The target is a bacterial AP2 domain-containing protein.

Target sequence: MRFQDLSGKFYGRLTVIKRVENLNNHPAYLCQCECGKQLVVRAQSLTSGNTKSCGCLRKDNHFHIHGGKGTRLYRIWKAMKTRCYNPNFHQYKDWGGRGINVCPEWLNDFQAFYDWGMSHGYQNDLSIDRIDNDKGYSPDNCRWATAKEQAQNRRERVRV

Starting nanobody, numbered sequentially along the chain: QVQLVESGGGLVQSGDSLRLSCTASGRTFGLMFLGWYRQAPGKRRELVADISQDGSTDYADSVKGRFTISRDNTKDTVYLQMNSLKPEDTAVYYCNALDNFPFIDYWGKGTQVTVSS

This is the structural model for those sequences.
Amino acid sequence: MRFQDLSGKFYGRLTVIKRVENLNNHPAYLCQCECGKQLVVRAQSLTSGNTKSCGCLRKDNHFHIHGGKGTRLYRIWKAMKTRCYNPNFHQYKDWGGRGINVCPEWLNDFQAFYDWGMSHGYQNDLSIDRIDNDKGYSPDNCRWATAKEQAQNRRERVRV
Amino acid sequence: QVQLVESGGGLVQSGDSLRLSCTASGRTFGLMFLGWYRQAPGKRRELVADISQDGSTDYADSVKGRFTISRDNTKDTVYLQMNSLKPEDTAVYYCNALDNFPFIDYWGKGTQVTVSS
């Protein structure tokens, strides 16, 4: 099996410099972040999209000032939480009122949601869509869809 | 179709106040996540303030304490009260509405705000 060298590739704010000694028995790379810091990252964390910076994305002026509030992804994330957890939301009965939740990985971690969205095909004209309408929001149960696709999938999922 | 129309922009002096309004035609705002964005020449569009369906508000740090977003669902209008204006607030201000289901954005054409020193 050929070794996959990630050197010179870009992942978010990281540029992969070189392979280094394995980290906990996993292939690892020295990375340069745009903010000036260097860090060692596992290959799988880079390729999966779990690591896109040294942590500075939350401190970047755009992200840090708003905690990501200037992004459409933040507004979607906040709207998911409102429909699942705010009983005063007028459509709560269709989400939180019937047990639809946001997964623990996303619930209090917008960065995790943002990274998932960008690595799973987010575009500014797409909506988050639950694949199984009886399950909550999670990496395994969400996709990016057009409004037309979302409406069609609601009717189809009822039969399963 | 939803169309958003901004009004209330203009030329003002540093330290002045200005109130922007944005009205929708064809639909009610009651289910939408509303916001004000701005774009200065040569810069990317940035969030100024937003207000969720339940009335929760968030602000850019650069405008906290000076700007106030509010909504009046009976008039399908969102407002941005801008106090203590500075030259760095000069931009085209855009109204945005994000429909709650599906998540579809609507944008206004923008209104110019110019703050002279």
């Amino acid at each position: 099996m050929r070794f996959q060298d990630l050197s010179g590739k870009f992942y978010g704010r990281l540029t992969v410099i070189k392979r280094v000694e394995n980290l906990n028995n996993h292939p690892a790379y020295l990375c340069q972040c745009e903010c000036g810091k260097q860090l060692v990252v596992r290959a799988q964390s880079l390729t999966s999209g779990n690591t896109k910076s040294c942590g500075c994305l939350r401190k970047d002026n755009h992200f840090h000032i708003h905690g990501g509030k200037g992004t459409r992804l933040y507004r979607i994330w906040k709207a998911m939480k409102t429909r699942c957890y705010n009983p005063n939301f007028h459509q709560y009965k269709d989400w939180g009122g019937r047990g639809i939740n946001v997964c623990p990985e996303w619930l209090n971690d917008f960065q995790a949601f943002y990274d998932w969205g960008m690595s799973h095909g987010y575009q500014n004209d797409l909506s988050i869509d639950r694949i199984d309408n009886d399950k909550g929001y999670s990496p395994d149960n969400c996709r990016w869809a057009t409004a037309k696709e979302q409406a069609q999938n609601r009717r189809e999922r009822v039969r399963v | 179709q939803v169309q958003l129309v901004e009004s209330g922009g203009g030329l003002v002096q540093s330290g002045d106040s200005l109130r922007l309004s944005c009205t929708a035609s064809g639909r009610t705002f009651g289910l939408m996540f509303l916001g004000w964005y701005r774009q200065a020449p040569g810069k990317r569009r940035e969030l100024v303030a937003d207000i969720s369906q339940d009335g929760s508000t968030d602000y850019a740090d650069s405008v906290k304490g000076r700007f106030t977003i509010s909504r009046d669902n009976t008039k399908d209008t969102v407002y941005l009260q801008m106090n203590s204006l500075k030259p760095e607030d000069t931009a085209v201000y855009y109204c945005n509405a994000l429909d709650n289901f599906p998540f579809i954005d609507y944008w206004g054409k923008g209104t110019q705000v110019t703050v002279s020193s």

All structures and outcomes here come from computation, and none is measured by experiment.

The first candidate changes the binder's Leu31 to Phe in CDR1, and Leu98 to Pro and Asp105 to Val in CDR3. These replacements make predicted binding weaker than that of the starting design, which remains the reference. Neither sequence can be placed reliably on the target, so contacts cannot explain the difference.

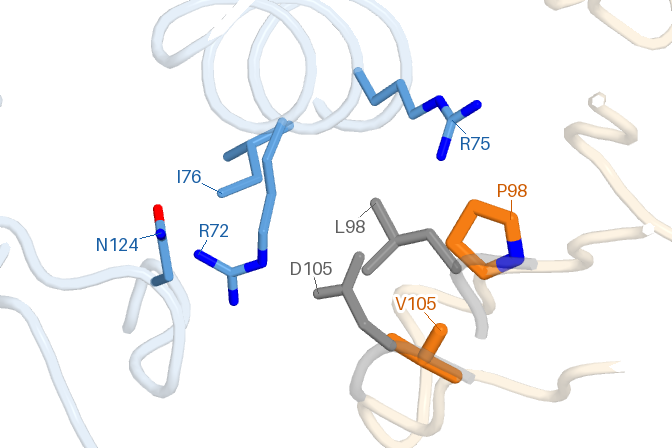
Leu98 to Pro and Asp105 to Val are shown with old side chains in gray, new ones in orange, and target Arg72, Arg75 and Ile76 in blue. Throughout, dashed lines are the polar contacts of just the one model drawn; some don't hold up in repeat predictions, and the text doesn't count them.

The next candidate combines Tyr59 to Phe in CDR2 with Phe103 to Val and Asp105 to Ser in CDR3, and its computed binding is weaker than that of the reference. There is still no dependable pose to interpret, and the replacements are dropped.

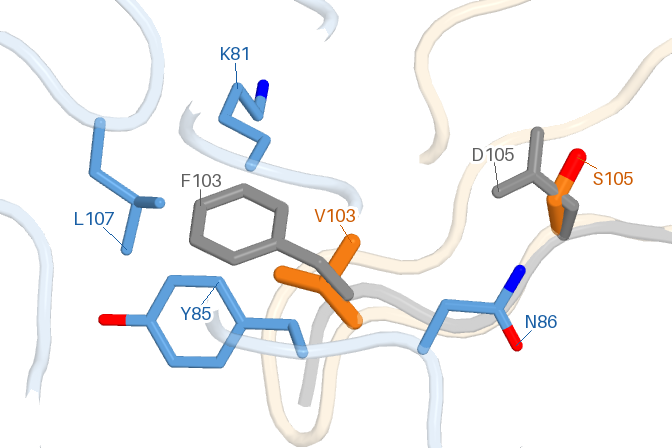
Phe103 to Val and Asp105 to Ser appear with target Lys81, Tyr85 and Asn86, the old binder laid onto the new pose.

Asn100 to Tyr, alone in CDR3, greatly improves predicted binding. The nanobody now takes a well-defined position, with Tyr100 lying against target Ala79, Thr82 and Phe89 and forming a backbone hydrogen bond to target Arg83. The aromatic ring probably covers this partly nonpolar patch in a way the small, polar Asn cannot. This candidate becomes the reference.

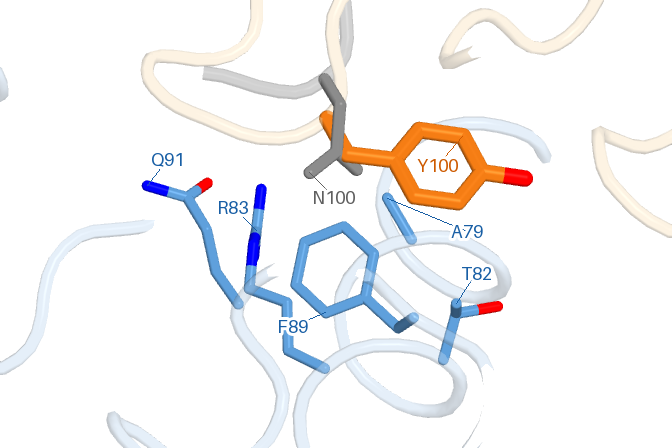
Asn100 to Tyr is shown among target Ala79, Thr82, Arg83 and Phe89.

Phe33 to Met in CDR1, together with Phe103 to Leu in CDR3, makes modelled binding stronger. Phe33 rested on target Lys78, whereas Met33 also reaches Arg75 and Ala79 and makes a backbone hydrogen bond to Arg75. Leu103 covers less of the target than Phe did, but keeps Ile76 and Ser127 and adds a backbone hydrogen bond to the latter. Flexible Met may fit better along the aliphatic stems of Arg and Lys, although the whole pose shifts and neither replacement is isolated. Both are carried forward.

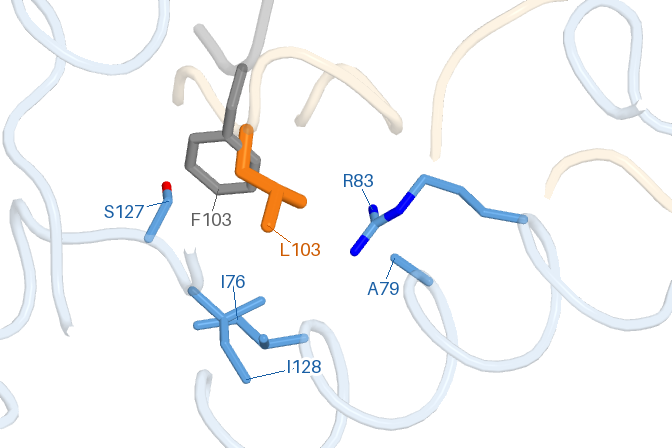
Phe103 to Leu appears with target Ile76, Ala79 and Ser127, the old binder laid onto the new pose.

With Leu31 to Asp, Gln53 to Leu and Pro102 to Thr, one in each CDR, expected binding is stronger than that of the reference. Leu31 lay against target His90; Asp31 contacts both Phe89 and His90 and hydrogen-bonds to the His90 backbone. Leu53 gives target Phe89 a nonpolar partner where Gln only grazed it. Thr102 loosens the contact Pro had with target Gln150, while binder Phe101 and Leu103 gain backbone hydrogen bonds to target Arg83 and Arg72, respectively. The credit cannot be divided, and all three enter the reference.

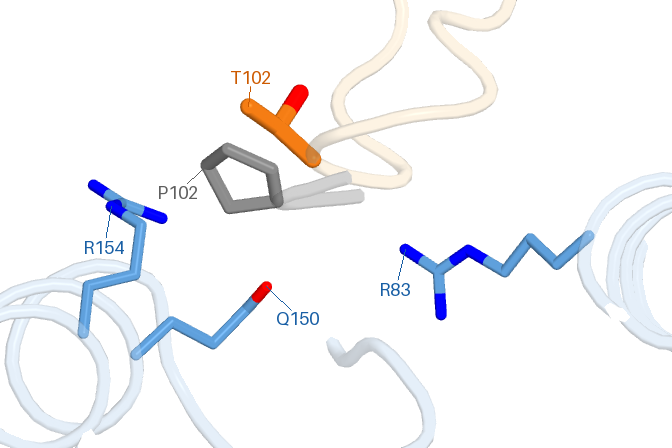
Pro102 to Thr is shown with target Arg83, Gln150 and Arg154.

Met33 to Trp with Thr102 to Ser greatly weakens predicted binding. Trp33 still meets target Arg75 and Lys78, but loses Ala79 and the backbone hydrogen bond to Arg75. Binder Asp50 loses its salt bridges to both basic residues and Asp58 its bridge to Lys78, although Asp105 gains one to Arg75. Position 102 stays peripheral, so crowding by the indole is the likelier cause, though unproven. The reference stands.

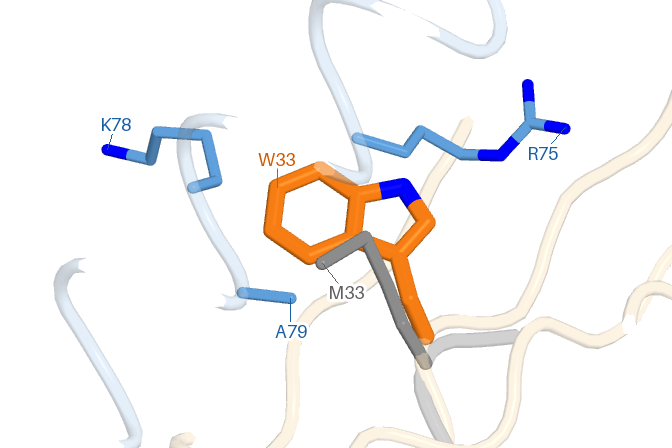
Met33 to Trp is shown beside target Arg75, Lys78 and Ala79.

Leu98 to Gln and Phe101 to Tyr, both in CDR3, make computed binding much weaker. Gln98 stays against target Arg75. Tyr101 keeps target Trp95 and hydrogen-bonds to Arg154, but gives up Gln91 and the backbone bond to Arg83. Binder Met33 and Leu103 also lose their backbone bonds to target Arg75 and Arg72. The added polar groups may unsettle the loop, and neither is kept.

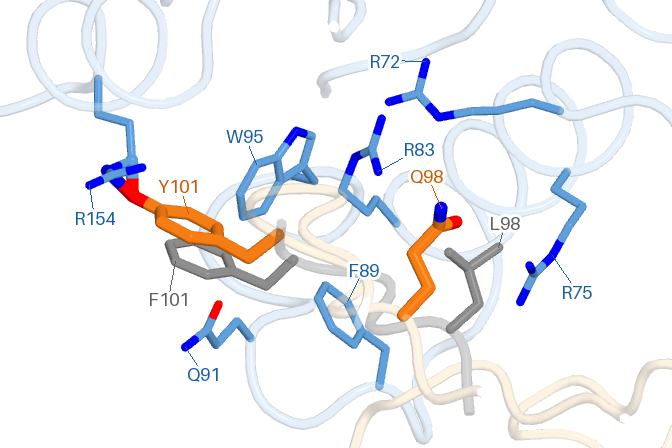
Phe101 to Tyr and Leu98 to Gln appear with target Arg75, Arg83, Trp95 and Arg154.

The candidate with Ser52 to Gly and Asp58 to Gly in CDR2 and Asp105 to Pro in CDR3 is predicted to bind far more weakly than the reference. Its placement becomes uncertain. Ser52 only brushed target Lys78, but Asp58 formed salt bridges with target Lys69 and Lys78, and Asp105 with Arg72. Lost charge pairing is a plausible cause, as is the effect of Gly and Pro on backbone shape. The candidate is set aside.

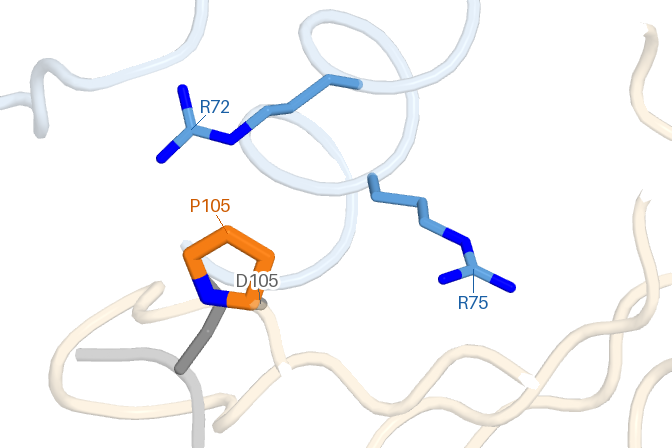
Asp105 to Pro is shown with target Arg72 and Arg75.

Tyr100 to Asp sharply weakens modelled binding. Without the ring against target Ala79, Thr82 and Phe89, no reliable pose remains. Although the site as a whole is basic, this patch appears to need a broad packing surface, which neither Asp nor the original Asn offers. Tyr100 stays.

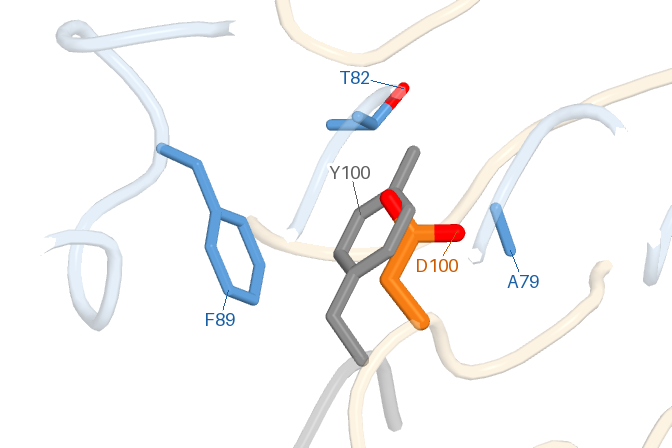
Tyr100 to Asp is shown with target Ala79, Thr82 and Phe89.

Leu34 to Phe in CDR1, Asp54 to Trp in CDR2 and Phe101 to Met in CDR3 make expected binding much weaker. Positions 34 and 54 were marginal; now Phe34 has a backbone hydrogen bond to target Arg75, and Trp54 lies on target Thr82, Asn88 and Phe89. Met101 keeps the contacts of Phe. Binder Leu53 loses target Phe89, but the contacts do not readily explain so large a decline. The reference is unchanged.

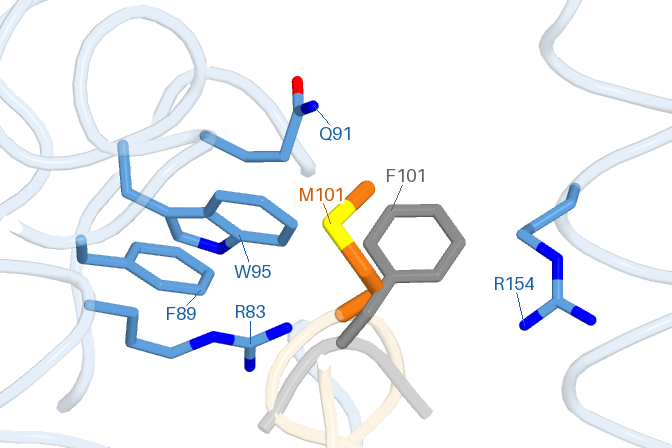
Phe101 to Met appears among target Arg83, Gln91 and Trp95.

For Leu34 to His, with Asn96 to Arg and Phe101 to Leu in CDR3, predicted binding is weaker than that of the reference. His34 remains marginal and Leu101 keeps the partners of Phe. Asn96, however, hydrogen-bonded to target Arg75, and Arg96 puts a like charge beside it. Repulsion may contribute, along with the lost salt bridge between binder Asp50 and target Lys78. None of these is retained.

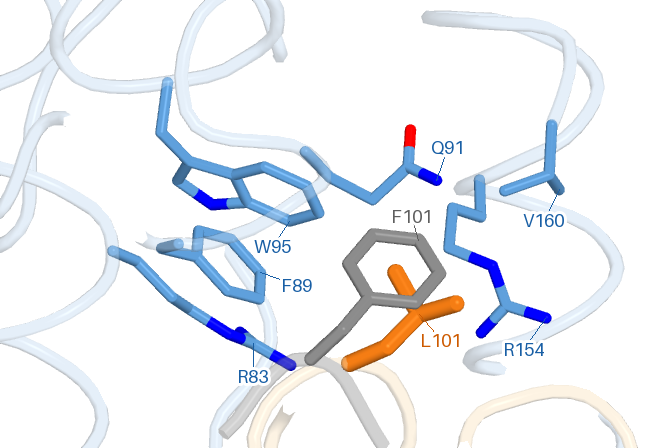
Phe101 to Leu is shown with target Arg83, Gln91 and Trp95.

Gly35 to Arg in CDR1 greatly weakens computed binding. Gly35 sat at the very edge of contact with target Arg75, and with Arg there the binder has no trustworthy placement. A long cationic side chain probably both crowds and repels Arg75. Gly35 stays.

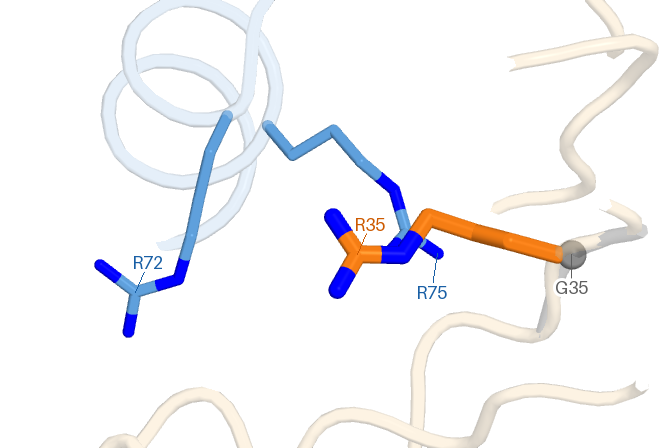
Gly35 to Arg appears with target Arg72 and Arg75, the variant laid onto the earlier design's pose.

Leu98 to Thr makes predicted binding much weaker. Thr98 keeps contact with target Arg75 and adds a hydrogen bond to it, yet Arg75 loses its hydrogen bonds with binder Met33 and Asn96 and its salt bridge with Asp50. Nonpolar Leu may hold the arginine where those partners can reach it, a reading that also fits the Gln98 candidate. Leu98 is retained.

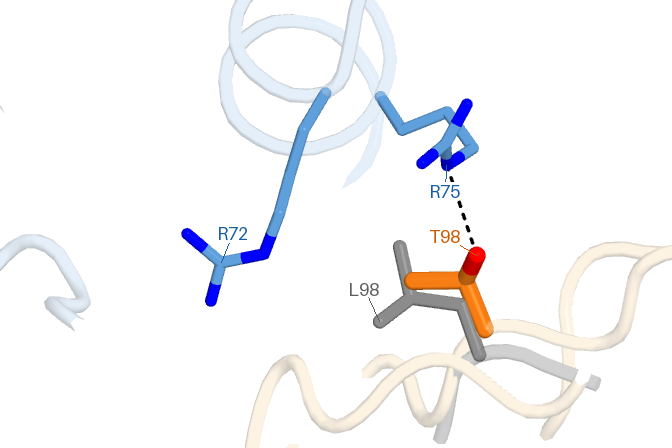
Leu98 to Thr is shown beside target Arg72 and Arg75.

The candidate carrying Asp31 to Gln and Ser52 to Lys has far weaker modelled binding than the reference. Gln31 preserves the contacts of Asp and adds a hydrogen bond to the backbone of target Asn88. Lys52, like Ser, hardly reaches target Lys78, but that residue loses its salt bridges with binder Asp50 and Asp58. The new positive charge may disturb this pairing, though its effect is not isolated. Both replacements are dropped.

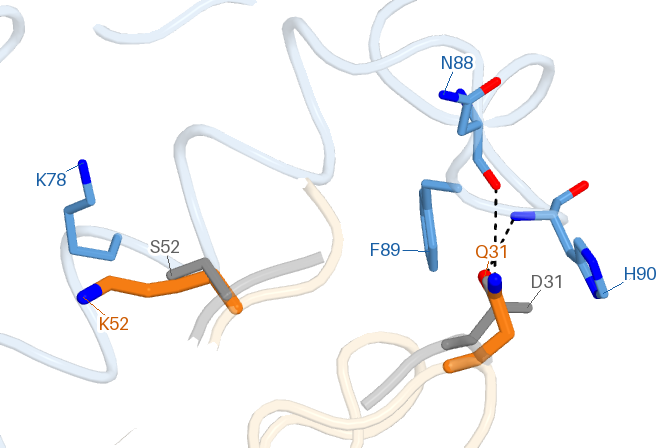
Asp31 to Gln and Ser52 to Lys appear with target Lys78, Asn88, Phe89 and His90.

Ser52 to Gly, Thr102 to Gly and Leu103 to Gly together greatly weaken expected binding. Gly52 has no stable partner, and Gly102 gains a backbone hydrogen bond to target Ser127. Gly103 loses the packing of Leu against target Arg83 and Ser127 as well as its backbone bonds, and binder Phe101 loses its bond to Arg83. Adjacent glycines probably leave CDR3 too loose and poorly packed. The reference stands.

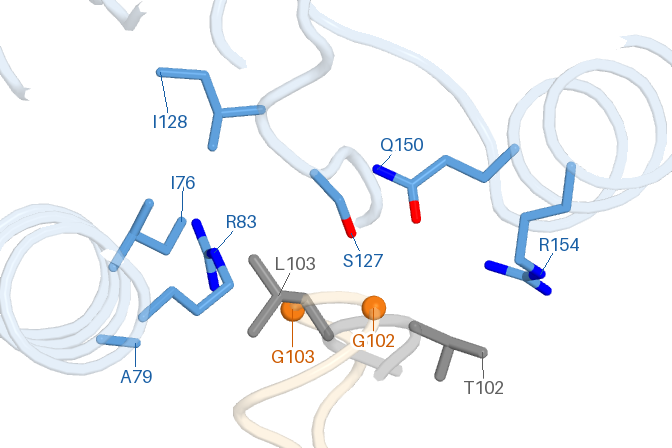
Leu103 to Gly and Thr102 to Gly are shown with target Ile76, Arg83, Ser127 and Gln150.

Asp31 to Phe with Asp54 to Gly makes predicted binding much weaker. Phe31 keeps none of the contacts Asp made with target Phe89 and His90, and Gly54 loses a glancing contact with target Asn86. Target Arg75 also trades a hydrogen bond with binder Tyr37 for a salt bridge with Asp105. The inability of a Phe side chain to hydrogen-bond to the target backbone may be part of the cause. Neither replacement is kept.

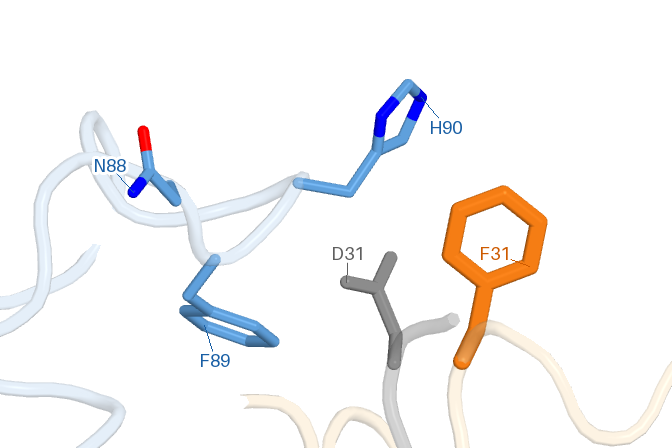
Asp31 to Phe is shown with target Asn88, Phe89 and His90.

The best design overall is the fifth candidate, which carries Leu31 to Asp, Phe33 to Met, Gln53 to Leu, Asn100 to Tyr, Pro102 to Thr and Phe103 to Leu. Its interface is modelled with confidence, and its predicted binding is far stronger than that of the start.

Final sequence: QVQLVESGGGLVQSGDSLRLSCTASGRTFGDMMLGWYRQAPGKRRELVADISLDGSTDYADSVKGRFTISRDNTKDTVYLQMNSLKPEDTAVYYCNALDYFTLIDYWGKGTQVTVSS

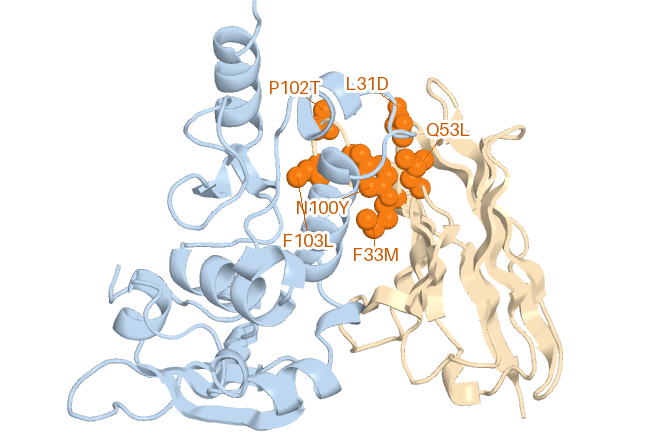
The whole final complex is shown with the target in pale blue, the binder in pale orange, and side chains that differ from the start as orange spheres.

The predictions most clearly favor Tyr at binder position 100, where its ring covers target Ala79, Thr82 and Phe89. Around it, they favor nonpolar Leu53 on target Phe89, a hydrogen-bonding Asp31 at the target His90 backbone, Phe101 against target Gln91 and Trp95, and Leu103 against target Arg83 and Ser127. These surrounding preferences rest on combined replacements and are less certain.

The target's basic residues call for acidic partners: binder Asp50 for Arg75 and Lys78, Asp58 for Lys69 and Lys78, and Asp105 for Arg72. In the favored model, target Arg75 is also flanked by the binder's nonpolar Met33, Leu47 and Leu98 and hydrogen-bonded by Tyr37 and Asn96.

Single replacements argue against Asp at binder position 100, Thr at 98 and Arg at 35. Combined ones suggest avoiding positive charge at 52 or 96, Trp at 33, glycines at 102 and 103, and removal of the paired aspartates. Throughout, the predictions favor preserving the network around target Arg75 and Lys78 over adding a new contact at its expense.